The starting design was a 71-residue minibinder that laid two helices against its target, an anti-sigma factor antagonist from a Flavobacteriales bacterium.

Target: MEFNYTLDKKKKHTVVKLIGNLIAENQTTELLNDIDEHIVDSFIYFVVDLSELDHMNSNGLNILINILTKSRNAGGETVITGLSEKISKLIVITKLNTVFAIADNQEEAVGMFNKEESWL

Starting design: SRSSELIKQLEKALETQKDLIKALEKEIRENPDDDDDEREELEEELQILKNLREQIKQFVKEQRRRRRASQ

Computed backbone of the complex, before any changes:
């Protein structure tokens, strides 16, 4: 119930910060609509910052997959950053560590985008 | 395509998750003398994996359906 988010447009990417407890699909309807609007506006590269996310479950992981899918369908990419030990364990035990691109911080994440043709 | 690559990555994860679910079920079944805390932790991990795997399966199915419909 206690979930919030921000989207912050940078020069060529959007930083999506997830805050609090991400446990139910109905918490993210507006977030996913906002991401669609950024994609329409040609912001197809996303850094999802989990540093203020206290808890998530399988529904939360599914939302991360959805965001990644939307960016990939648009020709962009999504990088996850700000993993706590708890969330990192969740990604590993569910075997999604081979699906998500993970960076230590936004600078490293942007470095990963430099490999992308549509970014340059 | 990058969308096709993601779907293949998710399908690979589903396969790995299936194998892990089987391994956890075997561990729980073959260790009836484990203490309650250890067994409860394994059962929680199993439930998380089962729920997630089912959600990913439905997501991949929907993504493949949408790709066919857009052609």
């Amino acid at each position: 119930m206690e979930f919030n988010y921000t989207l912050d447009k940078k020069k060529k990417h959007t930083v999506v910060k997830l805050i609090g407890n991400l446990i139910a699909e109905n918490q993210t309807t507006e977030l996913l609509n906002d991401i669609d609007e950024h994609i329409v506006d040609s912001f197809i590269y996303f850094v999802v910052d989990l540093s203020e996310l206290d808890h998530m479950n399988s529904n939360g992981l599914n939302i991360l997959i959805n965001i990644l899918t939307k960016s990939r369908n648009a020709g962009g990419e999504t990088v996850i950053t700000g993993l706590s030990e708890k969330i990192s364990k969740l990604i590993v035990i569910t075997k999604l560590n081979t699906v998500f691109a993970i960076a230590d911080n936004q600078e490293e994440a942007v470095g990963m985008f430099n490999k992308e043709e549509s970014w340059l | 395509s990058r969308s096709s690559e993601l779907i293949k990555q998710l399908e690979k994860a589903l396969e790995t998750q299936k194998d892990l679910i089987k391994a956890l079920e075997k561990e729980i079944r073959e260790n009836p003398d484990d203490d309650d805390d250890e067994r409860e932790e394994l059962e929680e991990e199993l439930q998380i994996l089962k729920n997630l795997r089912e959600q990913i399966k439905q997501f991949v199915k929907e993504q493949r359906r949408r790709r066919r419909a857009s052609q």

The binder's first helix ran from the target's Arg72 and Asn73 past Val99 to Lys95. Its second helix covered the target's Leu90, Thr94, Leu61 and Ile65. All structures and outcomes here were computed, not measured in an assay.

## Candidate 1

Binder isoleucine 56, which rested on the target's Ile65, went to glutamate. The model said this weakened the interface. Glu56 still reached Ile65, but probably paid for placing a charge against a nonpolar surface.

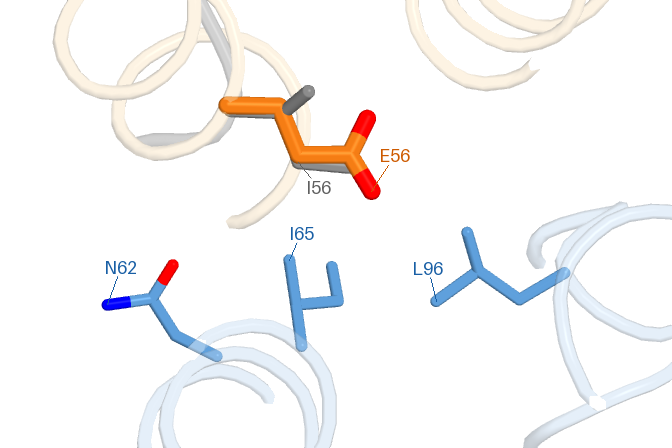
Isoleucine 56 to glutamate near target Asn62, Ile65 and Leu96, with the old side chain gray, the new one orange and target residues blue. Each close-up shows one of several predicted models, with close polar atoms joined by dashes; a bond that most other predictions lack is treated as absent in the text.

## Candidate 2

Binder arginine 2 went to tyrosine. The arginine had lain against the target's like-charged Arg72 and formed salt bridges with Glu77 and Glu116. The edit appeared unfavorable to predicted binding. Tyr2 touched Arg72 and Gly75 and hydrogen-bonded to Glu116, which probably did not make up for the lost salt bridges.

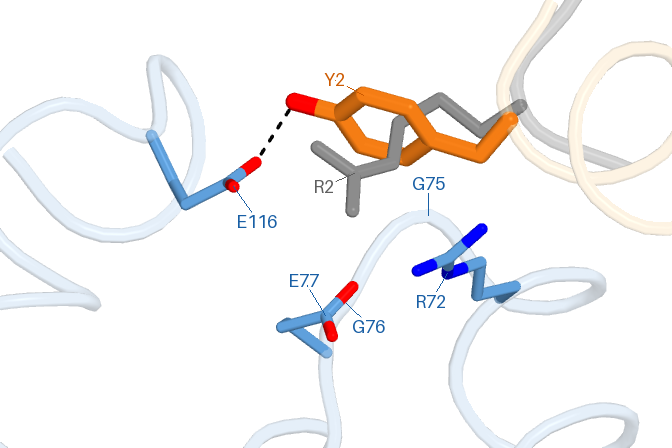
Arginine 2 to tyrosine near target Arg72, Glu77 and Glu116.

## Candidate 3

Binder leucine 10, seated against the target's Ile65 and Val99, went to glutamine. The modelled complex was then far less stable, and the binder could not be placed reliably. A polar amide likely suited this hydrophobic patch poorly.

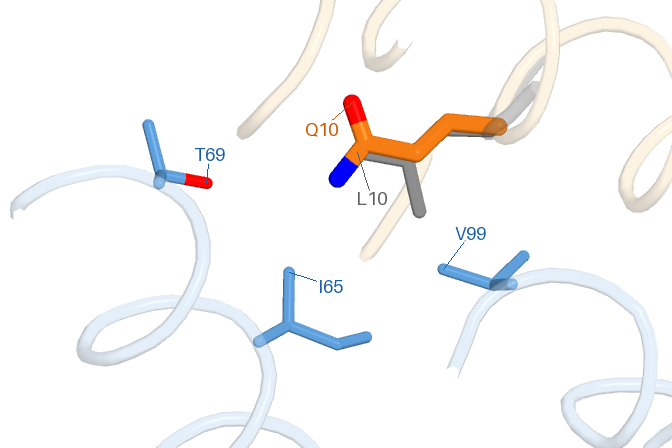
Leucine 10 to glutamine near target Ile65, Thr69 and Val99.

## Candidate 4

Binder isoleucine 48, in contact with the target's Leu90, went to leucine. Predicted affinity was higher, and the edit was carried forward. Leu48 kept Leu90 and added the target's Ser58 and Thr94, suggesting that branching farther from the backbone fitted the space better.

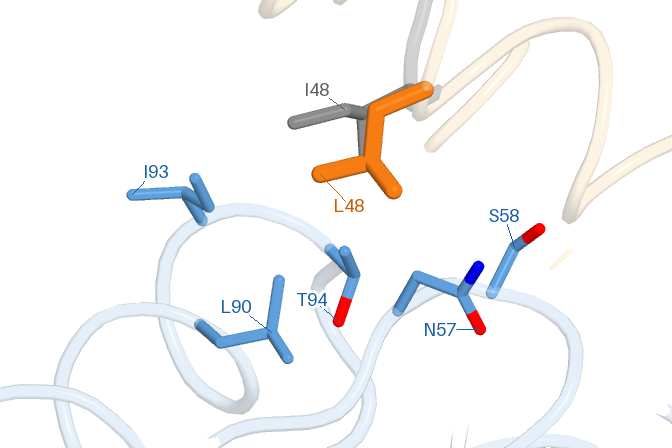
Isoleucine 48 to leucine near target Ser58, Leu90 and Thr94.

## Candidate 5

The binder edits were arginine 2 to methionine, leucine 10 to glutamate and leucine 20 to alanine. The old residues had engaged, respectively, the target's Arg72, Glu77 and Glu116; Ile65 and Val99; and Lys95. The model said the interface was much weaker and gave no dependable placement. A polar residue at position 10 was again a suspect, though the edits could not be separated.

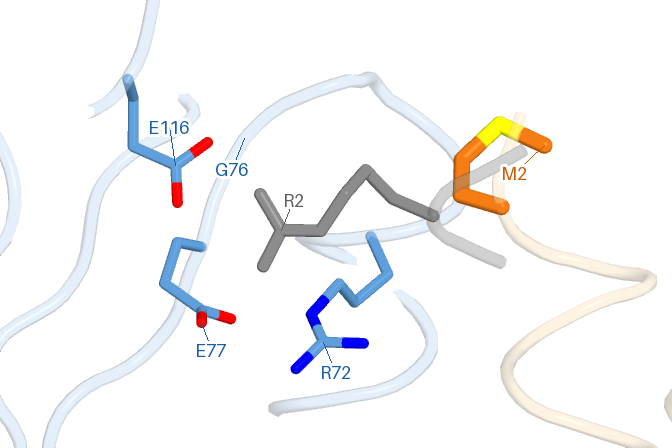
Arginine 2 to methionine, laid onto the earlier design's pose, near target Arg72, Glu77 and Glu116.

## Candidate 6

Binder threonine 16, which leaned on the target's Lys95, went to alanine. This seemed inconsequential for predicted binding and was not kept. Ala16 still touched Lys95, so the hydroxyl probably contributed little.

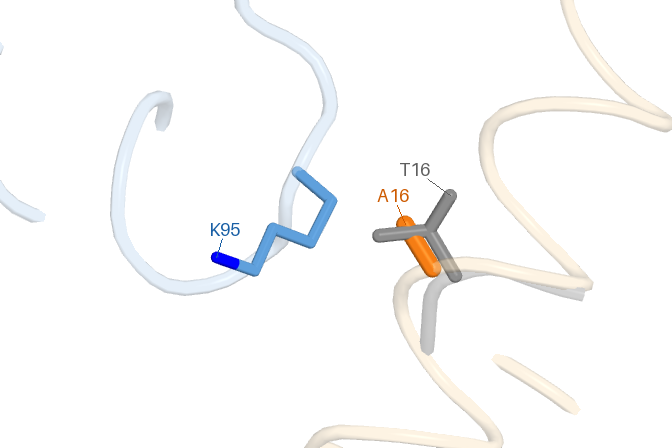
Threonine 16 to alanine beside target Lys95.

## Candidate 7

Binder alanine 13, which only grazed the target's Lys95, Leu96 and Val99, went to leucine. The modelled complex became far more stable, and this was now the best design so far. Leu13 sat against all three residues, probably filling a hydrophobic gap. On the second helix, binder Glu41 gained a salt bridge to the target's Lys89, and Glu45 met Ile93.

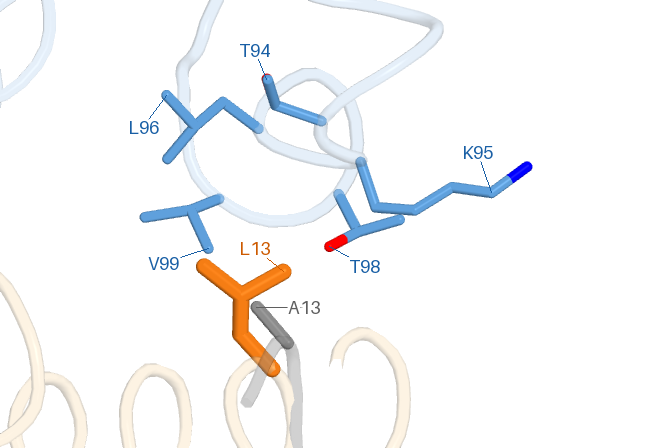
Alanine 13 to leucine near target Lys95, Leu96 and Val99.

## Candidate 8

The binder edits were leucine 6 to valine, threonine 16 to leucine and glutamine 55 to lysine. Leu6 had covered the target's Leu68, Thr69 and Arg72, Thr16 had brushed Lys95, and Gln55 had hydrogen-bonded to Ser58 and Asn59 and touched Asn62. Predicted affinity was similar, and the edits were dropped. Val6 lost Thr69, Leu16 only skimmed Thr98, and Lys55 kept the bond to Asn59, so much of the interface apparently survived.

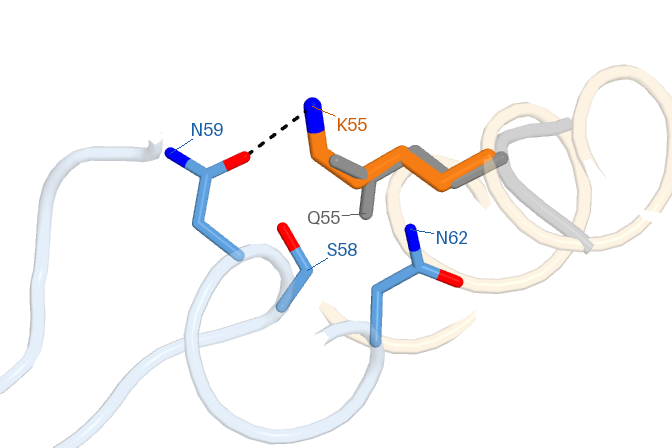
Glutamine 55 to lysine near target Ser58, Asn59 and Asn62.

## Candidate 9

Binder leucine 20, lying along the target's Lys95, went to lysine. The model said the interface held up about equally, and the leucine stayed. Lys20 kept the contact, perhaps because its carbon chain could stand in for leucine while its charge pointed away.

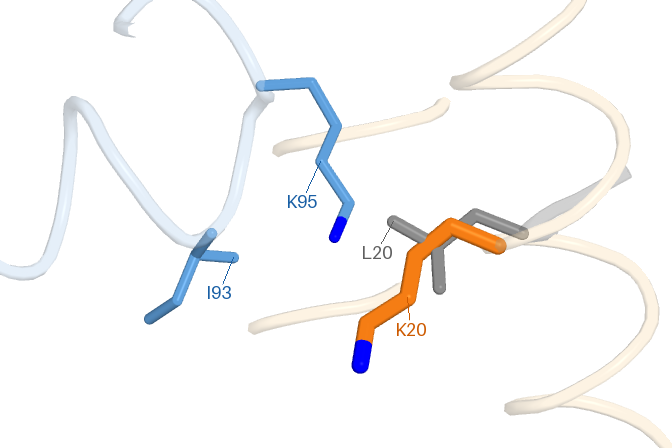
Leucine 20 to lysine near target Ile93 and Lys95.

## Candidate 10

The binder edits were leucine 6 to valine, threonine 16 to leucine and asparagine 51 to aspartate. Leu6 had met the target's Leu68, Thr69 and Arg72, while Thr16 and Asn51 had scarcely reached Lys95 and Ser58, respectively. The set seemed to matter little for predicted binding and was set aside. Val6 again lost Thr69, Leu16 settled against Lys95, and Asp51 stayed peripheral, so small gains and losses may have cancelled.

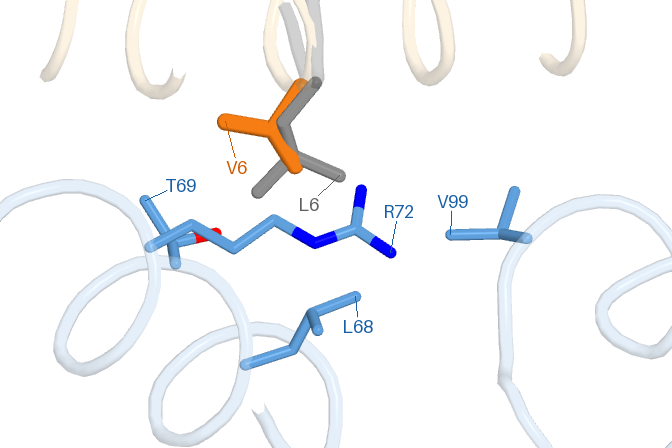
Leucine 6 to valine near target Leu68, Thr69 and Arg72.

## Candidate 11

Binder glutamine 55, hydrogen-bonded to the target's Ser58 and Asn59, went to lysine on its own. The modelled complex was about equally stable, and the edit was not adopted. Lys55 lay against Ser58, Asn59 and Asn62 and bonded only to Asn59. Either long polar side chain apparently served here.

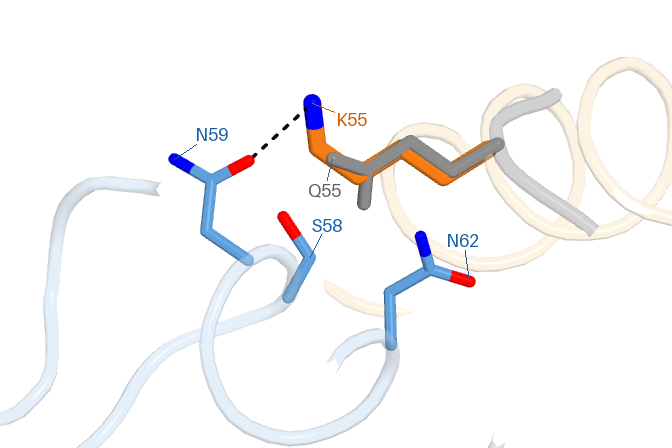
Glutamine 55 to lysine beside target Ser58, Asn59 and Asn62.

## Candidate 12

The binder edits were serine 3 to asparagine, glutamine 9 to glutamate and glutamine 17 to asparagine. Ser3 had touched the target's Asn73, Gln9 had hydrogen-bonded to Arg72, and Gln17 had bonded to the backbone of Thr94. Predicted affinity was far lower. Asn3 gained a hydrogen bond to Asn73, but Glu9 and Asn17 both lost theirs. Asparagine was plausibly too short to reach Thr94, though no edit was tested alone.

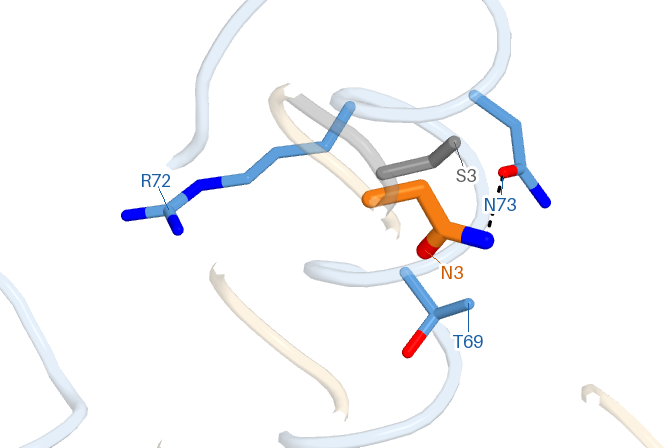
Serine 3 to asparagine near target Thr69, Arg72 and Asn73.

## Candidate 13

The binder edits were leucine 14 to alanine, glutamine 55 to lysine and phenylalanine 59 to asparagine. Leu14 had made no lasting target contact, Gln55 had bonded to the target's Ser58 and Asn59, and Phe59 had covered Ile65, Asn66 and Thr69. The model said the interface was stronger, and all three edits were carried forward.

The binder's new Asn59 hydrogen-bonded to the target's Asn66 and Thr69, Lys55 gained a salt bridge to Glu25, and Ala14 stayed clear. Pairing polar groups may have suited this edge better than covering them with a ring. Lys55 alone had made no difference, so the gain probably needed at least one of the other edits.

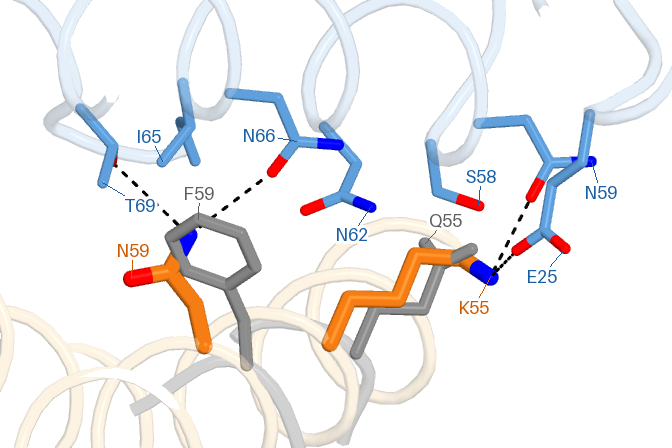
Glutamine 55 to lysine and phenylalanine 59 to asparagine near target Glu25, Asn59, Asn66 and Thr69.

## Candidate 14

The binder edits were threonine 16 to leucine, leucine 49 to valine and glutamate 62 to arginine. Thr16 had grazed the target's Lys95, Leu49 had rested on Thr94, and Glu62 had no regular partner. Together they seemed neutral for predicted binding and were not kept. Val49 preserved the Thr94 contact, while Leu16 and Arg62 probably lay too far out to matter.

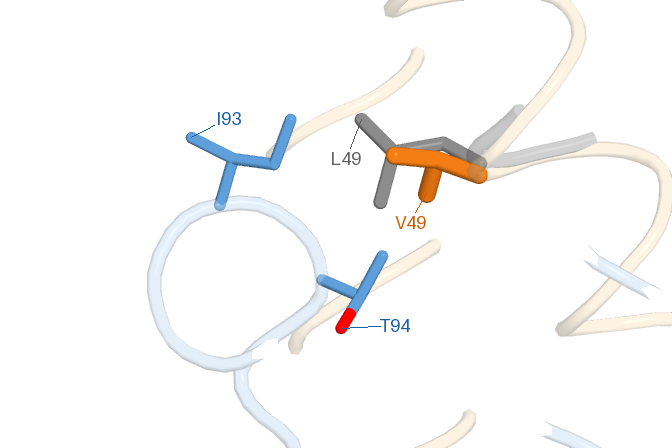
Leucine 49 to valine near target Ile93 and Thr94.

## Candidate 15

Binder serine 3, next to the target's Asn73, went to isoleucine. The modelled complex was about as stable as the best design so far, and the serine stayed. Ile3 also reached the target's Arg72, but binder Arg66 lost touch with Asn73, possibly an even trade.

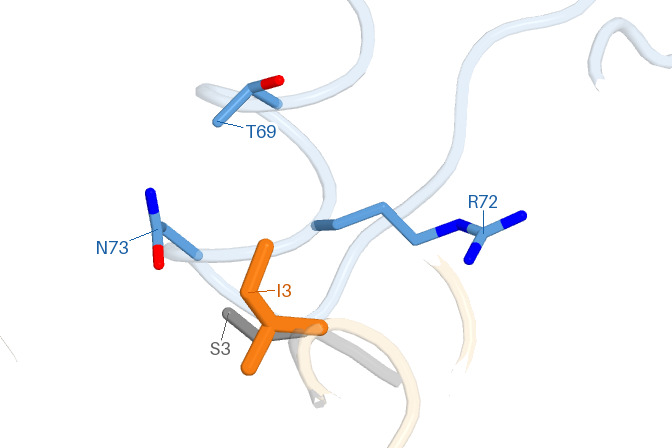
Serine 3 to isoleucine near target Arg72 and Asn73.

## Candidate 16

The binder edits were leucine 6 to valine, glutamine 9 to methionine and lysine 22 to alanine. Leu6 had covered the target's Leu68, Thr69 and Arg72, Gln9 had brushed Arg72, Thr98 and Val99, and Lys22 had stayed off the interface. Predicted affinity was similar, and the edits were dropped. Val6 gave up Leu68 while Met9 reached Leu68 and Val99. That packing may have offset binder Arg2 losing its salt bridge to Glu77.

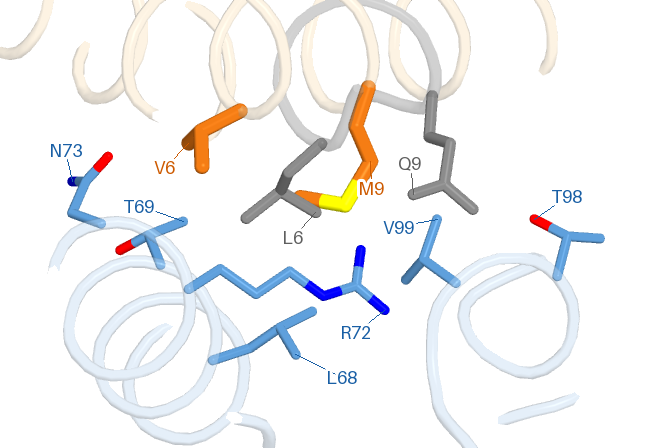
Leucine 6 to valine and glutamine 9 to methionine near target Leu68, Arg72 and Val99.

## The final design

Candidate 13 was the best overall, with a confidently modelled interface and far stronger predicted binding than the start. It carried alanine 13 to leucine, leucine 14 to alanine, isoleucine 48 to leucine, glutamine 55 to lysine and phenylalanine 59 to asparagine.

Final design: SRSSELIKQLEKLAETQKDLIKALEKEIRENPDDDDDEREELEEELQLLKNLREKIKQNVKEQRRRRRASQ

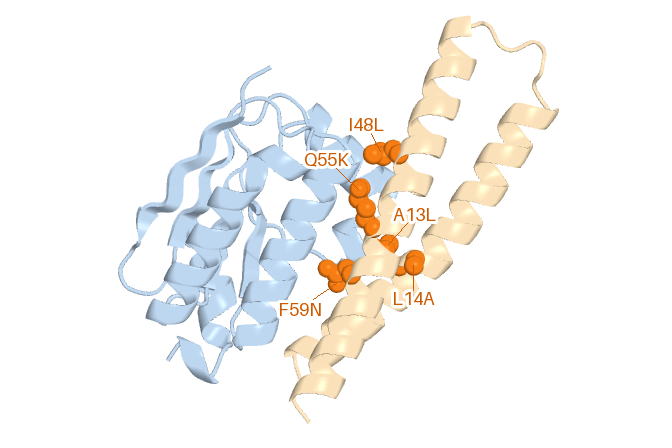
The whole final complex, with the target pale blue, the binder pale orange and side chains that differ from the start as orange spheres.

The predictions favored a hydrophobic center: binder Leu10 and Ile56 on the target's Ile65, Leu13 against Lys95, Leu96 and Val99, and Leu48 near Ser58 and Thr94. Binder Leu52 also sat there but was never varied.

At the rim, they favored binder Arg2 facing the target's Glu77 and Glu116. With evidence only from combined edits, they also favored Gln17 reaching the Thr94 backbone, and Lys55 with Asn59 facing the target's Glu25, Asn66 and Thr69. Binder positions 3, 16 and 20 tolerated some variety, and valine passed at 6 and 49 alongside other edits.

The predictions argued against polar or charged side chains at binder positions 10 and 56, trading away the positive charge at position 2, and leaving a residue as small as alanine at position 13.